How can one short chain satisfy a surface where greasy and aromatic side chains on β-strands lie beside loops rich in charge? That is the problem posed by this invasion associated locus B family protein from a Paracoccaceae bacterium.

Target: MALATPLLSQQEIEGIDQINDWIVYKTTSSSEQLHCGIMAQPASSSYTQNGKTVKVSRGITRLTISILGGRGGTELVSIEAGFNIKRKSSVSLMIDDNRKFTLHLDPEDKILTYAWPLYSDDEKIVSALKRGGKAVVTMLSQRGTTVVDTYSLNGVTAGLKRAAIACQ

Starting 76-residue minibinder: RITLDLENGIATFDDGGSITFDKDDDDQINAAIKKADQMTTPEQQKDKEYLTLIILLLLIERREKRRKGKKKKKKQ

Co-folded model of the target and the binder:
């Protein structure tokens, strides 16, 4: 009960449920648009450089599906890498070893820690994430480390349903 | 928990600390990301998670606003 009032106040983010690895969140940003969604951290990660396993200190790492615009809103995919992704490289998102999508740094800003699909791919990726059991994200860091993150997709469909209801 | 004032570019943490940034200034956004990466104690973990999520939402909103503006220009 302690946090219901802060959720109703402006500009706060609350985790409202967790389904397997997927945290369902809701926010009231700037009073103009509700943002809800689901996010997960990798279940496992590997780091190699020059063919050798390396140790990496990294920031927050998430695969996020955001719902914009309230009921029936647009679902958008993003990757928080937790490190600087190599400029002009692409990020691979492989779902169940049979659906591959490509994500990129935003060419219109200087932010190197987030990767985004082409706008036309968001719906296809969300559909694949709902059907899949595993997503593997492969990235190249600016320092030359290959980073492979494996996500469990158990809970994506239920989590998105819960998030959509929260933003009605 | 982090309280975000997008109009004034202020994020306020539960411990009373705050960080300021211009939401349209990539250097300040990158500085906020780096600040979050420097939050390494268990006590800071919750603030770190919230700060990075706030930055993500800001970037999503900015990208969507920019995408809608481009559609208008490209249709001309």
């Amino acid at each position: 009960m302690a946090l219901a009032t802060p959720l109703l106040s402006q500009q706060e983010i609350e985790g409202i449920d967790q389904i397997n690895d997927w945290i369902v969140y809701k926010t009231t940003s700037s009073s103009e648009q509700l943002h809800c969604g689901i996010m997960a951290q990798p279940a496992s990660s590997s780091y190699t450089q020059n063919g050798k396993t390396v140790k990496v200190s990294r920031g927050i790492t998430r695969l996020t599906i955001s719902i914009l615009g309230g009921r029936g809103g647009t679902e958008l995919v993003s990757i928080e890498a937790g490190f600087n992704i190599k400029r002009k490289s692409s990020v691979s998102l492989m779902i169940d070893d049979n659906r591959k999508f490509t994500l990129h740094l935003d060419p219109e800003d200087k932010i190197l820690t987030y990767a985004w699909p082409l706008y036309s791919d968001d719906e296809k990726i969300v559909s694949a994430l709902k059907r899949g059991g595993k997503a593997v994200v492969t990235m190249l860091s600016q320092r030359g480390t290959t980073v492979v993150d494996t996500y469990s997709l158990n809970g994506v469909t239920a989590g998105l349903k819960r998030a959509a209801i929260a933003c009605q | 928990r982090i309280t975000l004032d997008l109009e004034n570019g202020i994020a306020t943490f539960d411990d009373g600390g705050s960080i300021t940034f211009d939401k349209d200034d990539d250097d300040q956004i990158n500085a906020a990301i780096k600040k979050a990466d420097q939050m390494t104690t268990p006590e800071q973990q919750k603030d770190k998670e919230y700060l990075t999520l706030i930055i993500l939402l800001l970037l999503i909103e900015r990208r969507e606003k920019r995408r809608k503006g481009k559609k208008k220009k490209k249709k001309q």

Every structure and binding effect here is computed, and none has been tested experimentally. Each variant makes swaps in the reference, the best binder so far.

Problem. Binder Asp26, in helix 1, lies against target Asp109, Lys110 and Ile111. Asp5 has no steady contact, and Tyr50 grazes target Ile13. Say what D5S, D26L and Y50N do to the interaction.

Solution. Nothing notable is predicted, so the reference stays. Leu26 removes a like-charge pairing with target Asp109 but gives up a hydrogen bond to the Lys110 backbone, while Ser5 bonds to the target's Ser9 backbone. Gains and losses may cancel.

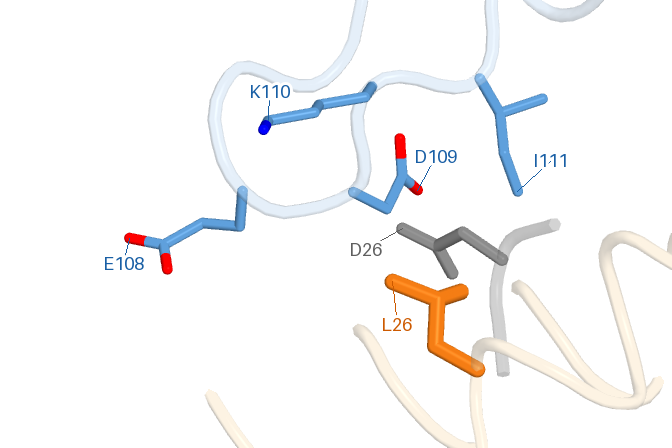
D26L beside target Asp109, Lys110 and Ile111, with the old side chain gray, the new one orange and target residues blue. Only one of the repeated predictions is pictured each time, with dashes for its possible hydrogen bonds; only those that persist from model to model count as bonds in the text.

Problem. In binder helix 2, Leu53 touches target Ile13, Tyr25 and Met39, Leu57 touches Ile13 and His35, and Tyr50 barely reaches Ile13. What's the likely effect of Y50V, L53F and L57F?

Solution. Likely no real change. Phe53 loses target Tyr25, while Phe57 trades His35 for Tyr25 and Thr27. The rings seem to redistribute the packing without improving it.

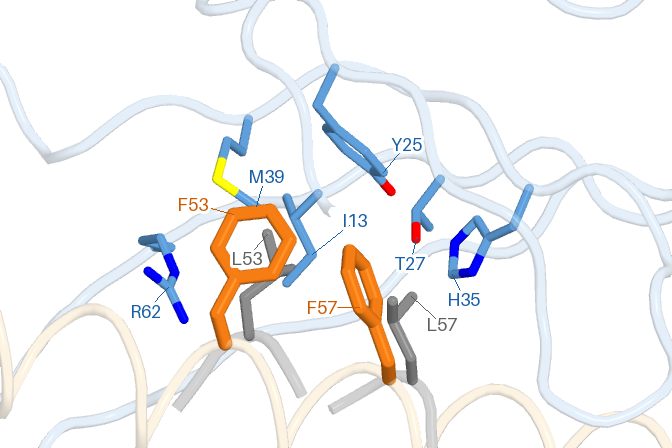
L53F and L57F among target Ile13, Tyr25, Thr27, His35 and Met39.

Problem. Binder Arg1 forms a salt bridge with target Glu12, and the backbone of binder Glu49 bonds to target Arg62. Would R1K and E49Q change how strongly the binder holds?

Solution. No, modelled binding is essentially the same. Lys1 loses the bridge, but binder Ile2 gains a backbone bond to target Ile13. Gln49 touches target Ile60 and keeps its backbone bond, which needs no particular side chain.

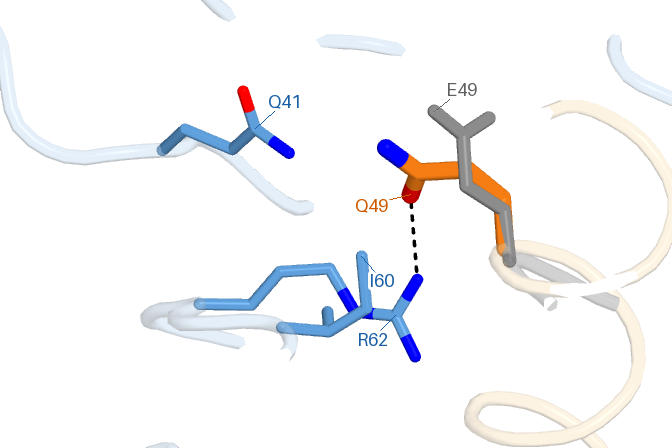
E49Q near target Ile60 and Arg62.

Problem. Leu4, in the binder's first strand, pairs backbone to backbone with target Gln11, while loop residue Asp15 has no steady contact. Is binding preserved, improved or reduced following L4Y and D15S?

Solution. Improved, by prediction, and this becomes the reference. Tyr4 keeps the pairing, Ser15 stays off the target, and binder Leu6 adds a backbone bond to target Ser9. Tyrosine suits β-strands and may steady this longer pairing, though the swaps are not separated.

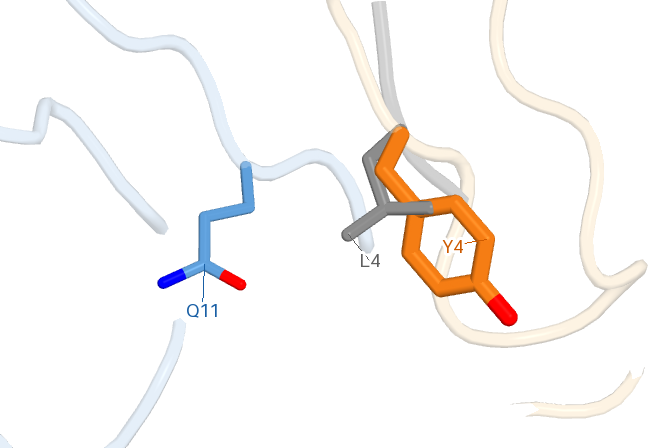
L4Y beside target Gln11.

Problem. In binder helix 2, Ile55 rests on target Tyr114 and Arg67 on Tyr119. Does the variant with I55M and R67G represent an improvement?

Solution. No, predicted binding is neither better nor worse. Both new residues only brush their tyrosines, suggesting that these contacts contribute little.

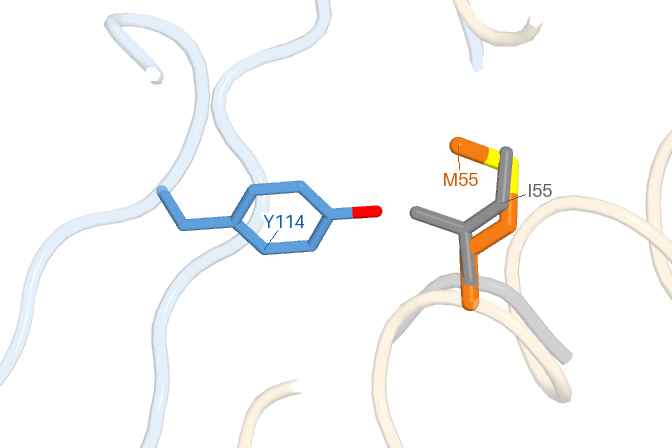
I55M next to target Tyr114.

Problem. In the binder's first strand, Ile2 touches target Ile13 and Tyr4 pairs with Gln11. What do I2L and Y4L do to affinity?

Solution. They lower the predicted affinity, so neither is kept. Leu4 retains the backbone bond, but Leu2 hardly meets target Ile13, and binder Glu61 loses a hydrogen bond to Gln11. Leucine favors strands less than either original residue, which may matter here.

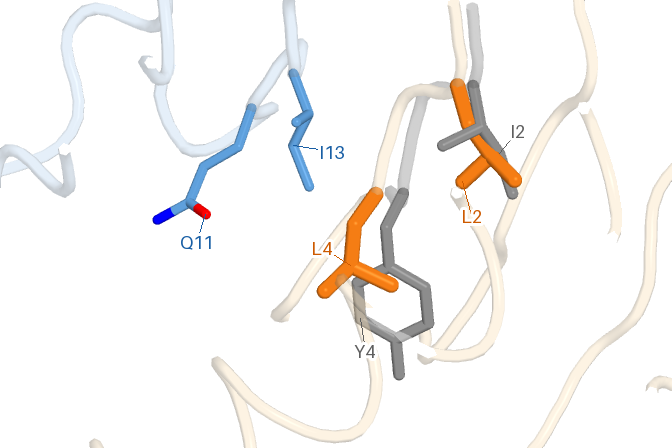
I2L and Y4L opposite target Gln11 and Ile13.

Problem. Binder Asp26 lies along the target loop from Asp109 to Ile111, Ile29 touches target Ile111, and Leu58 grazes Gln11. Say what D26G, I29F and L58V do to the interaction.

Solution. They loosen it greatly in the model. Phe29 still meets target Ile111, but Gly26 scarcely does, Val58 has no steady contact, and binder Leu6 unpairs from target Ser9. Since leucine was tolerated at 26, glycine may unsettle helix 1, though the other swaps could share the blame.

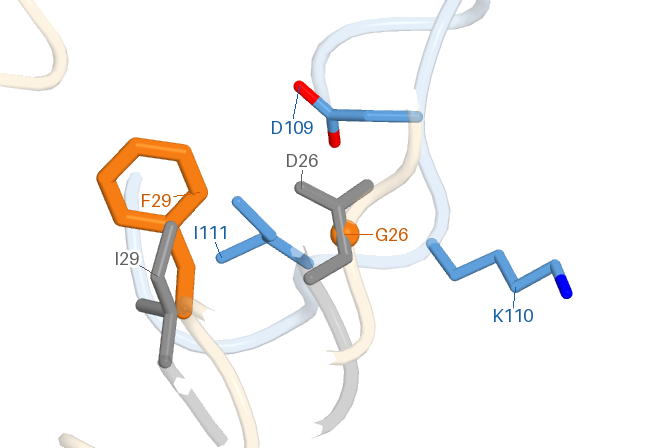
D26G and I29F by target Asp109, Lys110 and Ile111.

Problem. Binder Arg1 bridges to target Glu12, and Leu53 now touches target Ile13 and Met39. What's the likely effect of R1K and L53M?

Solution. Likely a gain in binding, and both swaps carry forward. Lys1 keeps the bridge and also meets target Glu14, while Met53 adds Tyr25. Flexible methionine may fit this hydrophobic patch better. R1K appeared earlier without benefit, but in a different setting, so the credit remains shared.

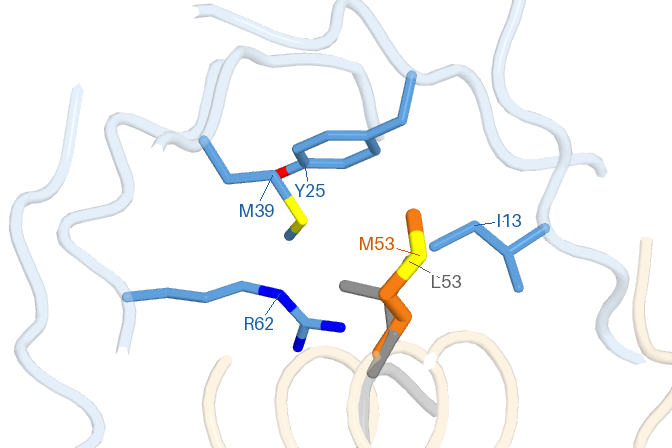
L53M among target Ile13, Tyr25 and Met39.

Problem. Binder Leu57 sits against target Ile13, Tyr25 and Thr27, and Glu49 bonds through its backbone to target Arg62. Would E49Q and L57P leave the binder holding any differently?

Solution. Yes, more weakly, the model suggests. Gln49 behaves as before, while Pro57 keeps target Thr27 and gains His35 but leaves Ile13 and Tyr25. Proline lacks the backbone hydrogen a helix needs, making it the likelier cause.

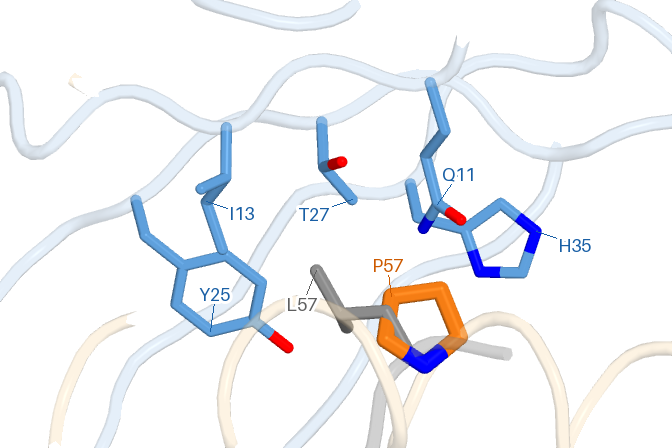
L57P near target Ile13, Tyr25, Thr27 and His35.

Problem. Binder Tyr4 pairs with target Gln11, Met53 covers Ile13, Tyr25 and Met39, and Glu61 bonds to Gln11 and touches His35. Is binding preserved, improved or reduced following Y4S, M53V and E61Y?

Solution. Sharply reduced, according to the prediction. Binder Ser4 and Ile2 both lose their strand pairing, Val53 falls short of target Tyr25, and Tyr61 finds no steady partner. Several anchors appear to give way together.

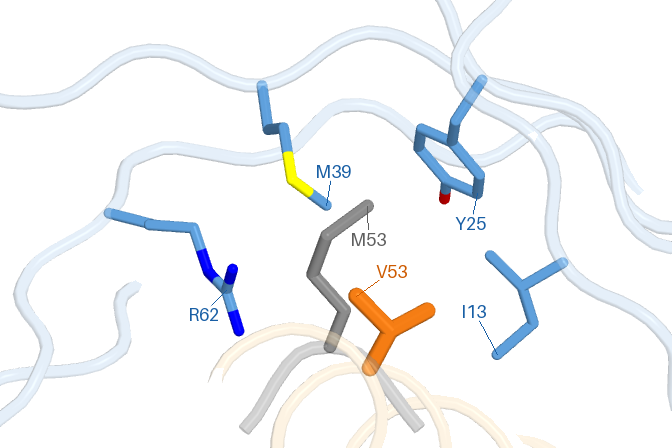
M53V near target Ile13, Tyr25 and Met39.

Problem. Binder Leu6, just past the first strand, pairs with target Ser9. Leu57 touches target Ile13, Tyr25 and Thr27, and Glu61 meets Gln11 and His35. Do L6H, L57V and E61Q represent an improvement?

Solution. Yes, a predicted improvement, and the new reference. His6 keeps the pairing, bonds to target Gln11 and touches Glu32. Val57 trades target Tyr25 for His35, Gln61 bonds to both Gln11 and His35, and binder Lys65 bridges to Glu32. Histidine and glutamine can each donate and accept hydrogen bonds, which plausibly suits this polar corner.

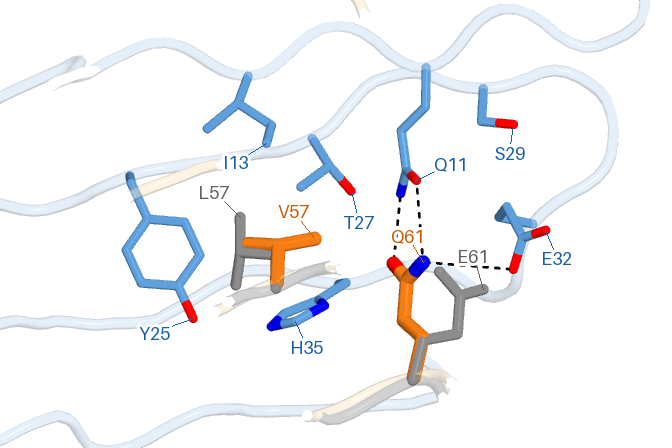
L57V and E61Q among target Gln11, Ile13, Thr27, Glu32 and His35.

Problem. Binder Asp5 now bonds to target Ser9, and Arg66 forms salt bridges with target Asp106 and Glu108. What do D5N and R66Y do to affinity?

Solution. Nothing meaningful, as computed affinity holds steady and the reference stands. Asn5 shifts to target Gln10, and Tyr66 hydrogen-bonds to Glu108. The new contacts may make up for the lost bridges.

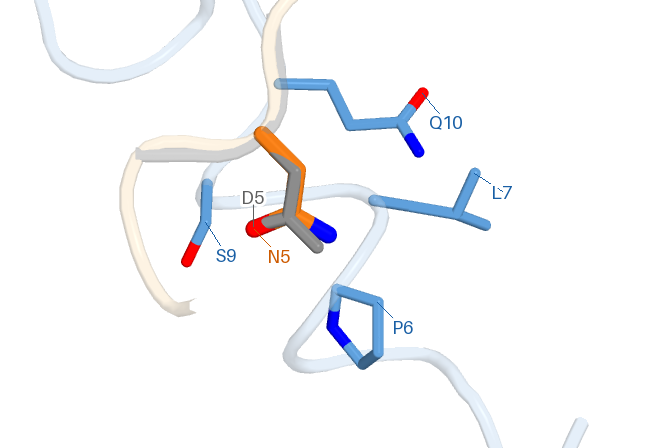
D5N beside target Ser9 and Gln10.

Problem. The backbone of binder Glu49 bonds to target Arg62, the binder's own Arg62 bridges to target Asp109, and binder Arg67 leans on Tyr119. Say what E49R, R62K and R67W do to the interaction.

Solution. It is predicted to hold much as it was. Arg49 keeps the backbone bond despite reversing the charge, Trp67 still meets target Tyr119, and Lys62 drops the bridge, which therefore seems dispensable.

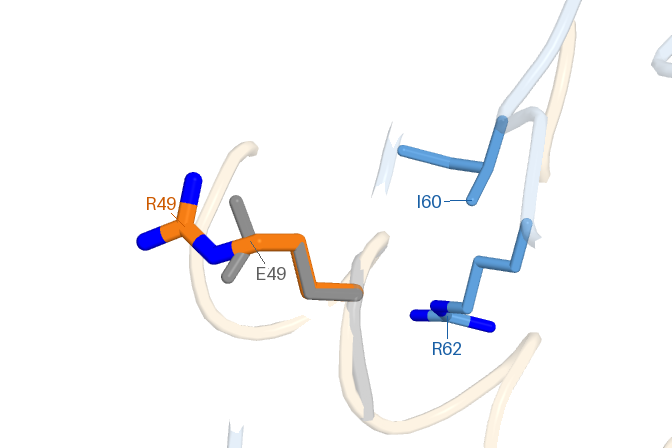
E49R near target Ile60 and Arg62.

Problem. Binder Lys1 bridges to target Glu12, Leu56 lies on Thr64, Glu80 and Tyr114, and Val57 on Ile13, Thr27 and His35. What's the likely effect of K1M, L56P and V57L?

Solution. Likely a loss in binding. Met1 cannot form the bridge, Pro56 retains only target Tyr114, and Leu57 leaves Thr27. Proline may again distort helix 2, though its effect is not isolated.

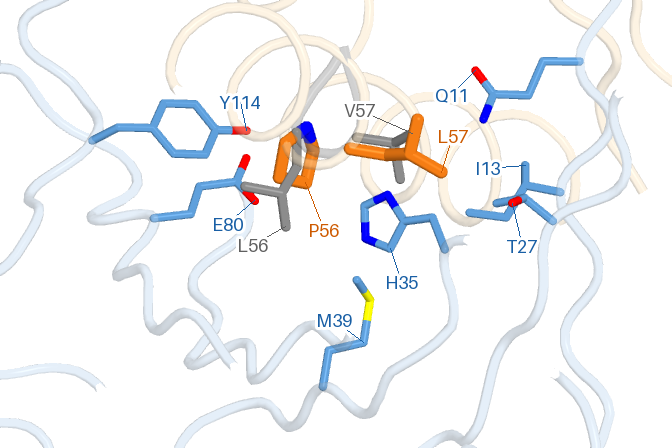
L56P and V57L near target Ile13, Thr27, His35, Glu80 and Tyr114.

Problem. Binder Tyr4 pairs with target Gln11, His6 engages Ser9, Gln11 and Glu32, and Val57 touches Ile13, Thr27 and His35. Would Y4L, H6L and V57L alter binding?

Solution. Yes, it is predicted to be far weaker. Leu57 keeps the same partners, but binder positions 2, 4 and 6 all lose their backbone bonds to the target. The strand seems to peel away, although the contacts do not explain why leucines that paired earlier fail here.

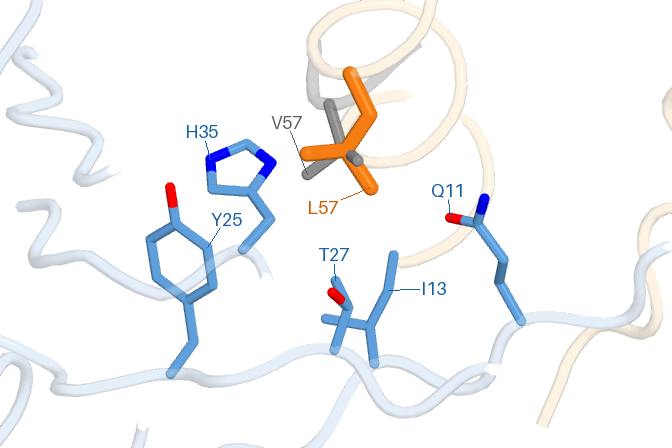
V57L among target Ile13, Thr27 and His35.

The best design carries R1K, L4Y, L6H, D15S, L53M, L57V and E61Q, and is predicted to bind far better than the start, with a confidently modelled interface.

Final binder: KITYDHENGIATFDSGGSITFDKDDDDQINAAIKKADQMTTPEQQKDKEYLTMIILVLLIQRREKRRKGKKKKKKQ

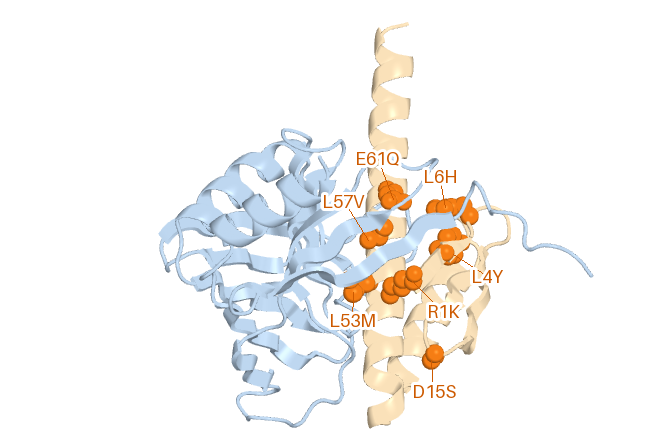
The final complex, with the target pale blue, the binder pale orange and side chains that differ from the start as orange spheres.

The predictions favor a binder that pairs a strand with target Ser9, Gln11 and Ile13, using strand-friendly Ile2 and Tyr4. Every variant that replaces Tyr4 fares worse, though always alongside other swaps. They also favor an unbroken helix 2 with hydrophobic side chains: Met53 on target Tyr25 and Met39, Leu56 on Tyr114, compact Val57 on Ile13, Thr27 and His35, and Leu59 and Ile60 on Trp116. Around target Gln11 and His35, they prefer hydrogen-bonding side chains such as the binder's His6 and Gln61.

Binder positions 49, 55, 62, 66 and 67 look tolerant, and salt bridges to the target's acidic loop appear individually expendable. The models argue against proline at binder positions 56 and 57, glycine at 26, and any swap that unpairs the strand.